# Mutating a nanobody against a DUF424 protein

The target is a DUF424 domain-containing protein from Sulfolobaceae: MDVIVKVLHKEDNVFVNVCETELLGKKFRENGLLLDVNLEFYEGDPMELDAALSMVNQATVMSLVGNRLVDEAIKRGIVHKNSTLKVAGVAFAQVYNL

The starting nanobody, numbered sequentially rather than by an antibody scheme, is: EVQLLESGGGLVQPGGSLRLSCAASGFSIGDNNMSWVRQAPGKGPEWVSGIDSILGVTYYAASVKGRFTISRDNSKNTLYLQMNSLRAEDTAVYYCARSRSVTPSLYSEPRGQGTLVTVSS

Predicted complex (target, then binder):
């Protein structure tokens, strides 16, 4: 499976956190930023990348970690290229569906 | 100029309580995602708790969930961390920081002086 998906329900909000499988549990630091792919918020169900990105319509907020994952989200128009960030070469993006 | 000023630390016995404060200036606490981060001696920074500016949702690291409560007072532009049932492993310098994400994925490294919490018998 390409990615790991964690779904969190808090009040009326649905948070869908997605990371590329190999990134789970890792930390990345660069330029005063810390990207923390911690198990508590990212350890979940293995899923194909395409299926994970299709969940955007179900999410209040979707968080994406990984270069392949973020590139595909840009291609689909889910995330704008200029709204993404990289930390130590690892891409991160968030999508609000309000 | 953005500034964050942490206070409220001290020496406390195991099982005790402390309330930390973070006074912000140069920006509005209520318009920003905020986090508490701690650094124990000889360790790297560890995210502790966060609050989302848009949704108002609070998040906690597993090591502190049920014992710590993050809150804010927008009229005082101040972030708080209520720490209960303190343990020796909670000993650290505590910092507040602006978060770059609604989940505890991405945050700025601490920039204030921090406030020392020592939990010891």
């Amino acid at each position: 499976m390409d990615v790991i998906v964690k779904v969190l329900h808090k009040e009326d909000n649905v948070f869908v956190n997605v990371c590329e499988t190999e990134l789970l549990g890792k930390k990345f630091r660069e330029n005063g930023l810390l990207l923390d792919v911690n198990l508590e918020f990212y350890e979940g169900d293995p899923m194909e990348l395409d299926a994970a990105l299709s969940m955007v319509n179900q999410a209040t907020v979707m968080s994406l970690v990984g270069n392949r994952l973020v590139d595909e989200a840009i291609k689909r128009g889910i995330v704008h290229k200029n709204s993404t960030l990289k930390v130590a070469g690892v891409a991160f993006a968030q999508v609000y569906n309000l | 100029e953005v500034q964050l000023l942490e206070s409220g630390g001290g020496l406390v016995q195991p099982g005790g309580s402390l309330r930390l404060s973070c006074a912000a200036s140069g920006f509005s606490i209520g318009d920003n995602n905020m986090s508490w981060v701690r650094q124990a001696p000889g360790k790297g920074p560890e995210w502790v708790s966060g609050i989302d500016s848009i949704l108002g949702v609070t998040y906690y690291a597993a090591s502190v969930k049920g014992r710590f409560t993050i809150s804010r007072d927008n009229s005082k532009n101040t972030l708080y961390l209520q720490m209960n049932s303190l343990r020796a492993e909670d000993t650290a310098v505590y910092y507040c920081a602006r978060s770059r994400s609604v989940t505890p994925s991405l945050y700025s490294e601490p920039r204030g002086q921090g406030t020392l919490v020592t939990v010891s018998s």

Every structure and binding outcome described here is a computed prediction, not a measurement.

## 1. What do D52->Y and S101->L do together?

The model rates this variant less likely to bind, so the starting design remains the parent sequence. In the parent, D52 in CDR2 grazes target Y96, and S101 in CDR3 rests against target F92. Both replacements are bulkier, but the variant cannot be placed reliably, and neither mutation can be blamed alone.

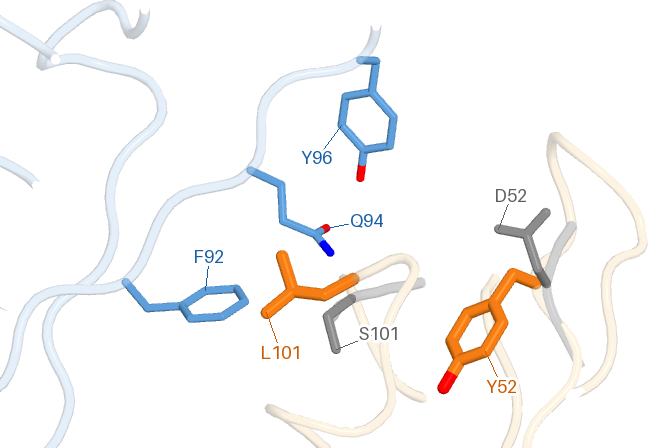
D52->Y and S101->L near target F92, Q94 and Y96, with old side chains gray, new ones orange and target residues blue. Dashes in these pictures mark polar contacts in a single prediction; the description keeps to bonds found in a majority of the models.

## 2. What does D52->N do?

The predicted likelihood of binding is about the same, and the parent stays. Asparagine removes the negative charge and makes no steady contact with the target. Aspartate only brushes target Y96, so there appears to be little to lose.

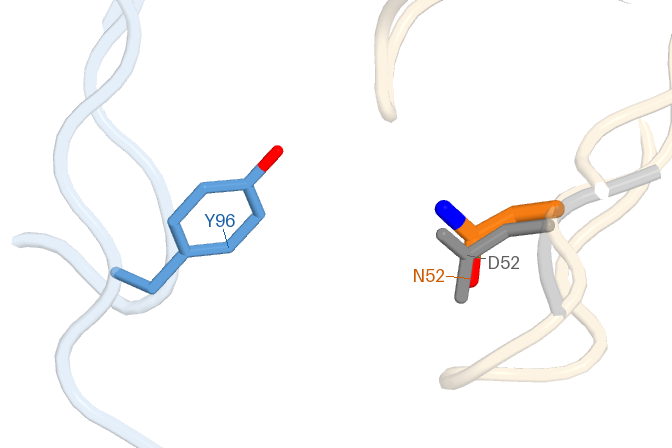
D52->N beside target Y96.

## 3. How does S101->H fare?

By the model, binding is less likely, and serine is kept. Serine sits against target F92, whereas the histidine variant has no dependable binding arrangement. A ring may be too large for this spot.

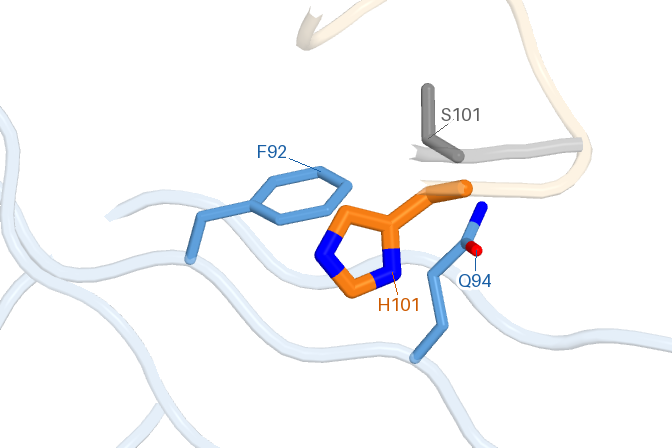
S101->H beside target F92 and Q94.

## 4. What follows from T103->F?

This variant is predicted to be more likely to bind and becomes the parent sequence. T103 in CDR3 only skims target F15, N17, Y42, S63 and Q94. Phenylalanine packs against target L8, F15, N17 and F41, and binder L55 gains contact with target Y96. A larger hydrophobic side chain probably covers this mostly nonpolar patch better than short, polar threonine.

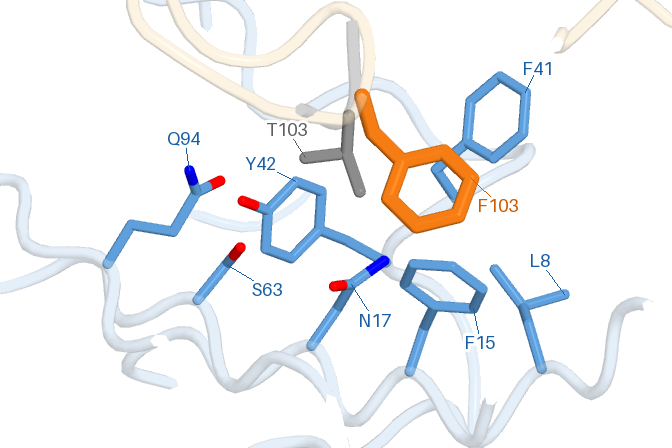
T103->F among target L8, F15, N17, F41 and Y42.

## 5. What happens with S105->K and Y107->R?

The pair is far less likely to bind in the model and is dropped. In the parent, these CDR3 residues form backbone-to-backbone hydrogen bonds with a target strand, S105 with target D36 and Y107 with target L34. S105 also hydrogen-bonds to target Y42. The variant has no reliable placement; long, positive side chains may disturb this pairing, though their separate effects are unknown.

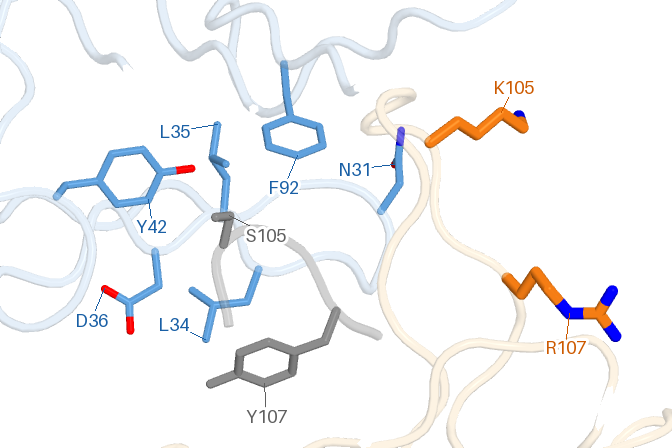
S105->K and Y107->R laid onto the parent's pose, near target L34, D36, Y42 and F92.

## 6. How do Y59->F and R100->Y fare together?

The model finds binding more likely, and both mutations enter the parent sequence. Position 59 in CDR2 touches target F15 with or without its hydroxyl. In CDR3, R100 contacts target L85, while Y100 reaches target L33 as well. Binder D52 also settles against target Y96. An aromatic ring plausibly suits these leucines better than a charged group, but the credit cannot be divided between the mutations.

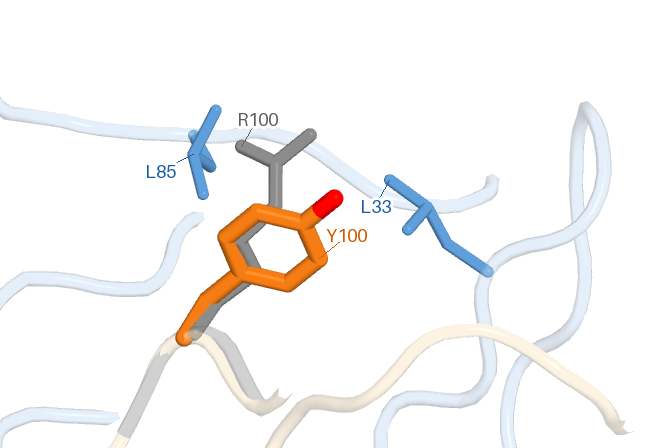
R100->Y beside target L33 and L85.

## 7. What does Y107->V change?

The variant is about as likely to bind, by the model, so tyrosine stays. Valine keeps the backbone hydrogen bond to target L34 but gives up packing there, and binder E109 stops packing against target R29. This suggests that the backbone matters more here than the ring.

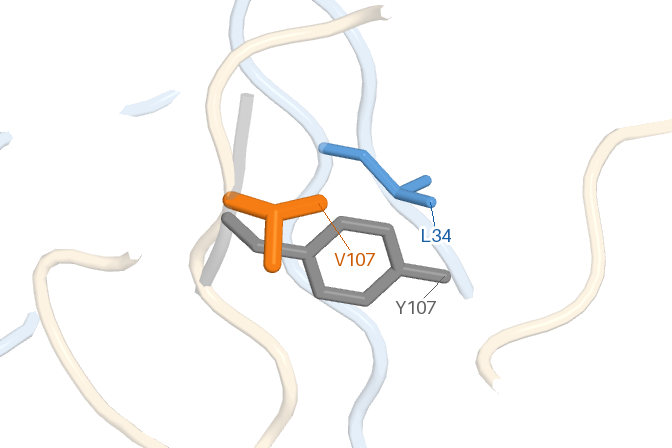
Y107->V beside target L34.

## 8. What is the effect of S101->E?

Binding is predicted to be less likely, and the parent is retained. Glutamate lies against target F92 just as serine does, so the contacts do not explain the result. A longer, charged side chain may be awkward beside that ring.

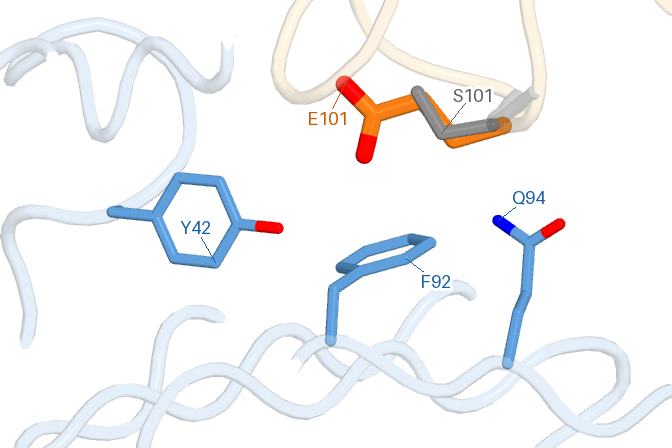
S101->E near target Y42, F92 and Q94.

## 9. What comes of V57->Y with V102->Y?

The model judges this variant less likely to bind, and both valines stay. In CDR2, V57 touches target K10; Y57 adds packing with target F15 and hydrogen bonds to target E11 and N13. In CDR3, Y102 keeps valine's contacts with target F15 and Q94, trades target Y96 for V61 and S63, and hydrogen-bonds to target N17.

Meanwhile, binder D52, L55 and Y100 lose their packing against target Y96, T60 and L85, respectively. The added bulk may win local contacts at the expense of the wider fit.

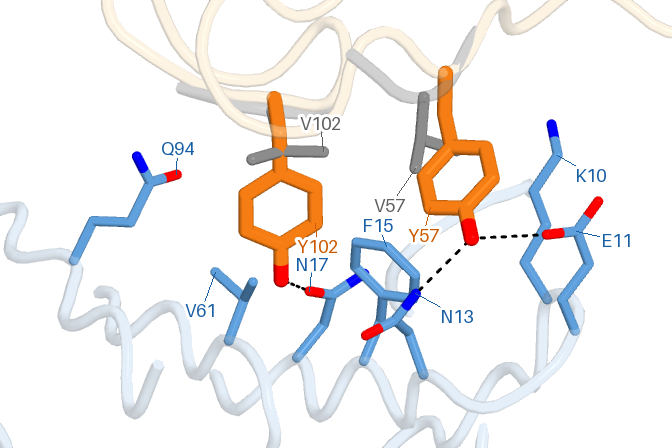
V57->Y and V102->Y among target K10, E11, N13, F15, N17, V61 and Q94.

## 10. How does F59->W fare?

The modelled chance of binding hardly moves, and phenylalanine is kept. Tryptophan retains contact with target F15 and adds target K10, while the backbone of binder P104 gains a hydrogen bond to target N38. The larger ring seems to be accommodated without benefit.

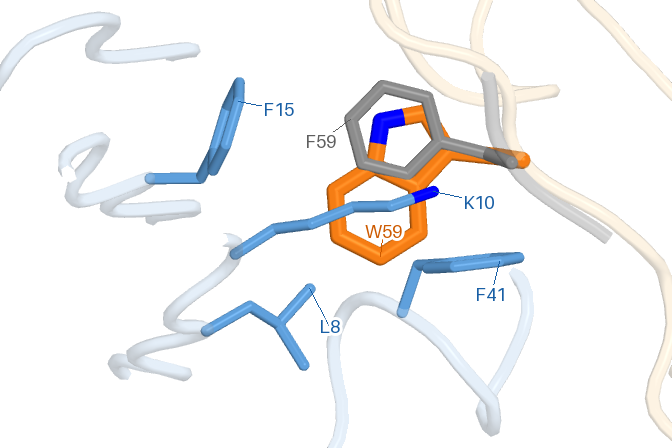
F59->W near target L8, K10, F15 and F41.

## 11. What do L106->T and Y107->K do together?

They make binding far less likely, by the model, and neither is kept. In the parent's CDR3, L106 nestles against target L35, L85 and F92, while Y107 pairs with target L34. No trustworthy complex emerges for the variant. Losing leucine's hydrophobic packing is a plausible cause, although the lysine could also contribute.

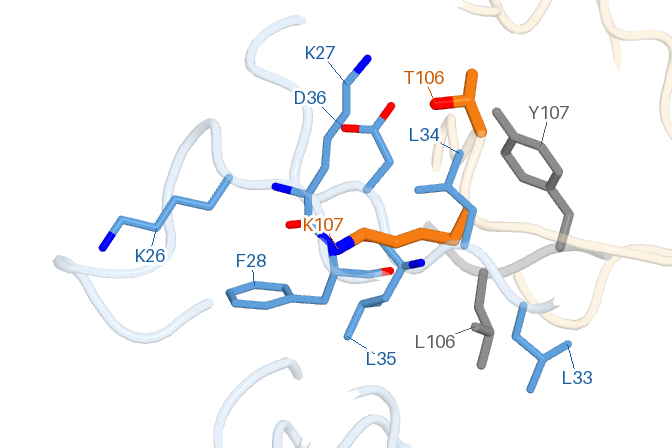
L106->T and Y107->K laid onto the parent's pose, near target F28, L33, L34, L35 and D36.

## 12. What happens with S101->Q?

This variant comes out less likely to bind in the prediction, so serine remains. Glutamine keeps the contact with target F92, adds target Q94 and hydrogen-bonds to target S63. However, neighboring binder V102 loses its packing against target F15 and Y96 and its backbone hydrogen bond to target Q94. The longer side chain may displace the loop.

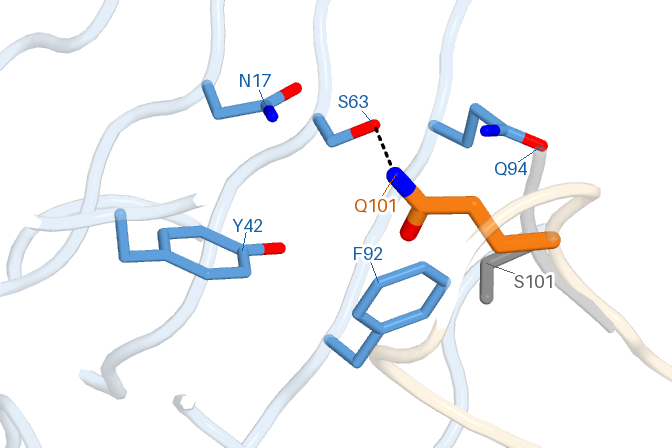
S101->Q among target N17, Y42, S63, F92 and Q94.

## 13. What is the effect of P104->G?

The model makes this variant far more likely to bind, and it becomes the parent sequence. P104 in CDR3 leans on target F41, whereas glycine only grazes target D36 and N38.

Elsewhere, binder L55 gains target N13, binder F59 gains target F41, and the backbone of binder Y100 hydrogen-bonds to target Q94. Binder Y100, S101 and V102 give up packing against target L33, F92 and F15, respectively. Replacing rigid proline with flexible glycine may let the loop settle more favorably, though the contacts alone do not explain so large a gain.

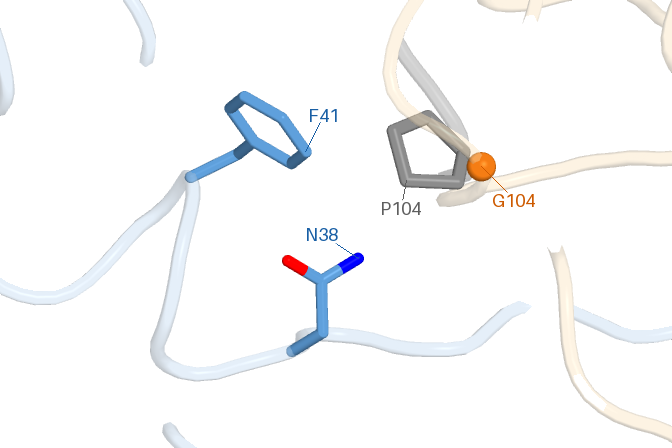
P104->G beside target N38 and F41.

## 14. What does S101->K do?

Binding becomes far less likely in the model, and the mutation is discarded. S101 now sits only lightly against target F92 and Q94. Lysine packs against both and hydrogen-bonds to target S63 and Q94, while binder F59 loses target F41. Fitting a long, charged side chain here probably costs more than those bonds return.

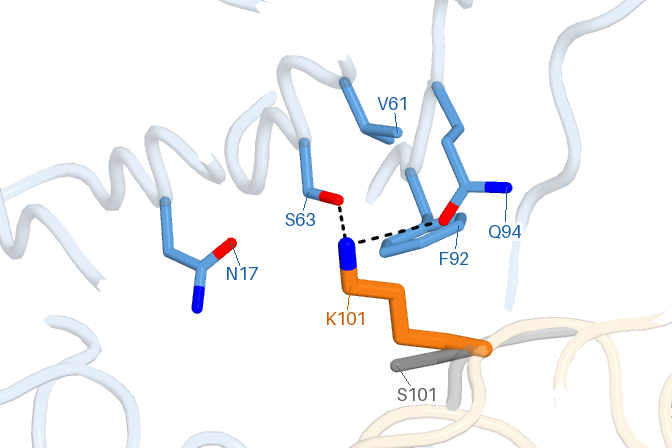
S101->K among target N17, V61, S63, F92 and Q94.

## 15. How do S101->T and S105->G fare together?

The pair is predicted to be less likely to bind, and both serines stay. Threonine packs more closely than serine against target F92 and Q94. G105 preserves the backbone bond to target D36 but loses serine's hydrogen bond and packing with target Y42. Binder L55, F59 and F103 also lose contacts. The missing hydroxyl at 105 may matter, but this variant does not isolate it.

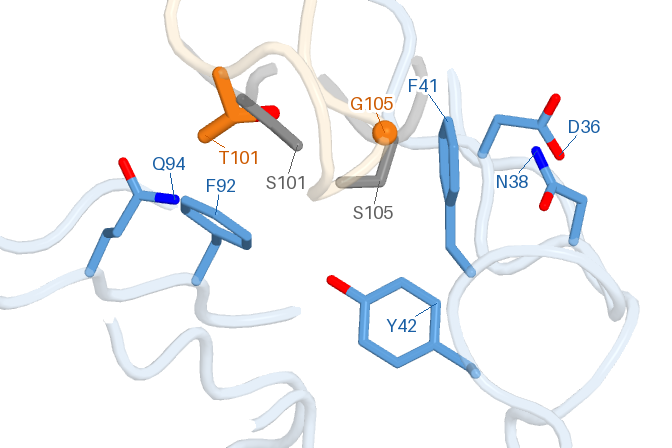
S101->T and S105->G near target D36, Y42, F92 and Q94.

## 16. What follows from L55->Y?

By the model, the variant is less likely to bind, so leucine is retained. L55 in CDR2 contacts target N13, F15, T60 and Y96. Tyrosine exchanges target N13 and F15 for V61 and L98 and hydrogen-bonds to the backbone of target N97. Despite some gains elsewhere, binder Y100 and F103 lose their backbone bonds to target Q94 and N38, suggesting that the ring shifts how the nanobody sits.

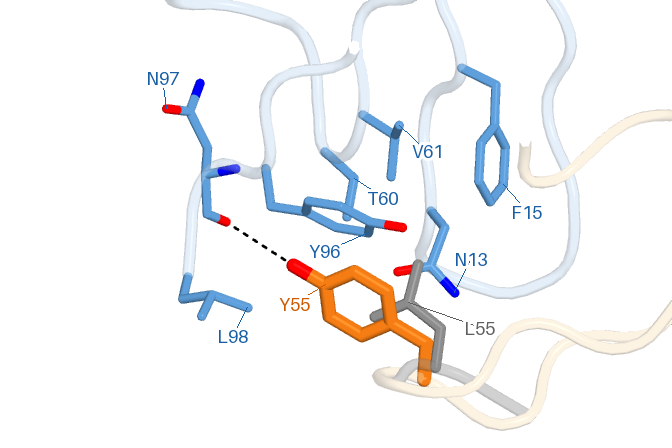
L55->Y among target N13, F15, T60, V61, Y96, N97 and L98.

## 17. What comes of Y100->V with S101->N?

The computed likelihood of binding is essentially unchanged, and the parent stands. Valine keeps tyrosine's packing against target L85 and its backbone bond to target Q94, and both new side chains pack against target F92. Compact asparagine seems tolerable at 101, at least beside a smaller neighbor.

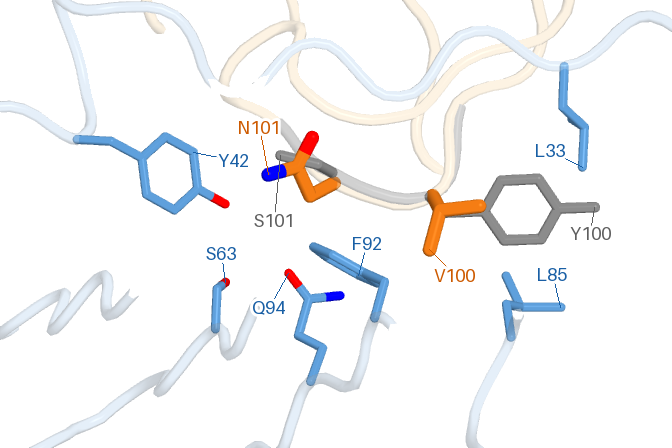
Y100->V and S101->N near target L33, L85, F92 and Q94.

## 18. What does F103->L change?

The model finds binding about equally likely, and phenylalanine stays. Leucine holds on to target F41 but loses target L8, F15 and N17 and the backbone bond to target N38. Binder Y100, S101 and V102 regain packing as CDR2 loses some. Hydrophobic character may therefore matter more at 103 than aromaticity.

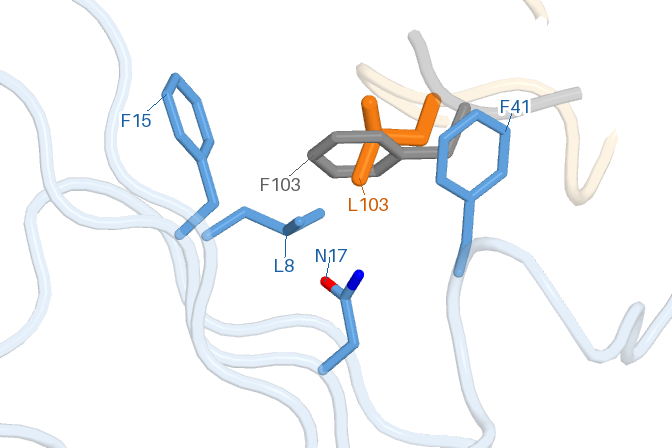
F103->L beside target L8, F15, N17 and F41.

## 19. What happens with F59->G?

The predicted chance of binding remains much the same, and the parent is kept. F59 packs against target K10, F15 and F41, while glycine scarcely reaches target K10. New contacts elsewhere, including a hydrogen bond from binder T58 to target K10, may offset the losses. The ring appears dispensable in this parent.

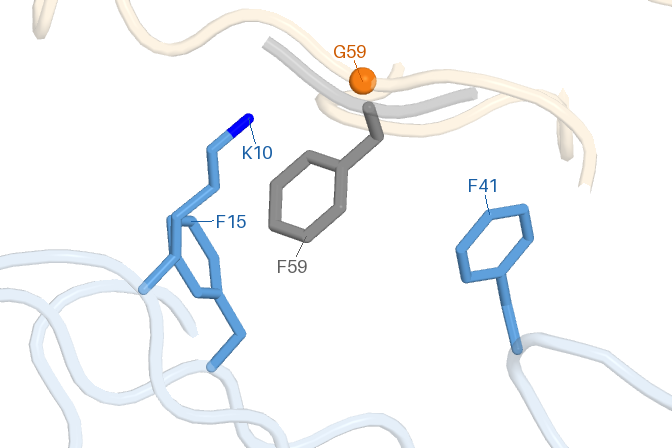
F59->G beside target K10, F15 and F41.

## The resulting design and what the target favors

The best design carries Y59->F, R100->Y, T103->F and P104->G, and by the model it is far more likely to bind than the start. Its sequence is: EVQLLESGGGLVQPGGSLRLSCAASGFSIGDNNMSWVRQAPGKGPEWVSGIDSILGVTFYAASVKGRFTISRDNSKNTLYLQMNSLRAEDTAVYYCARSYSVFGSLYSEPRGQGTLVTVSS

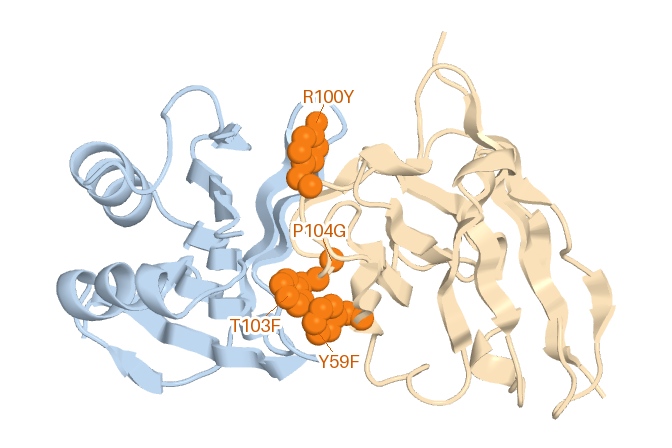
The whole final complex, with the target pale blue, the binder pale orange and side chains that differ from the start as orange spheres.

The predictions favor a CDR3 that pairs its backbone with the target's, joining binder S105, Y107 and E109 to target D36, L34 and G32. Serine at 105 also bonds to target Y42, leucine at 106 covers target L35, L85 and F92, and glutamate at 109 forms a salt bridge with target R29. Earlier in the loop, they favor flexible glycine at 104, hydrophobic phenylalanine or leucine at 103, and a small residue at 101, with tyrosine or possibly valine at 100 against target L85.

CDR2 supplies modest hydrophobic side chains, L55 and V57, around target F15, while position 59 tolerates very different sizes. Framework W47 rests on target F41.

The predictions argue against large or charged residues at 101 and tyrosine at 55. They also disfavor paired tyrosines at 57 and 102, and the combinations that bring positive charge into 105 to 107. On this target, extra contacts at one position are a poor guide unless the rest of the interface keeps its fit.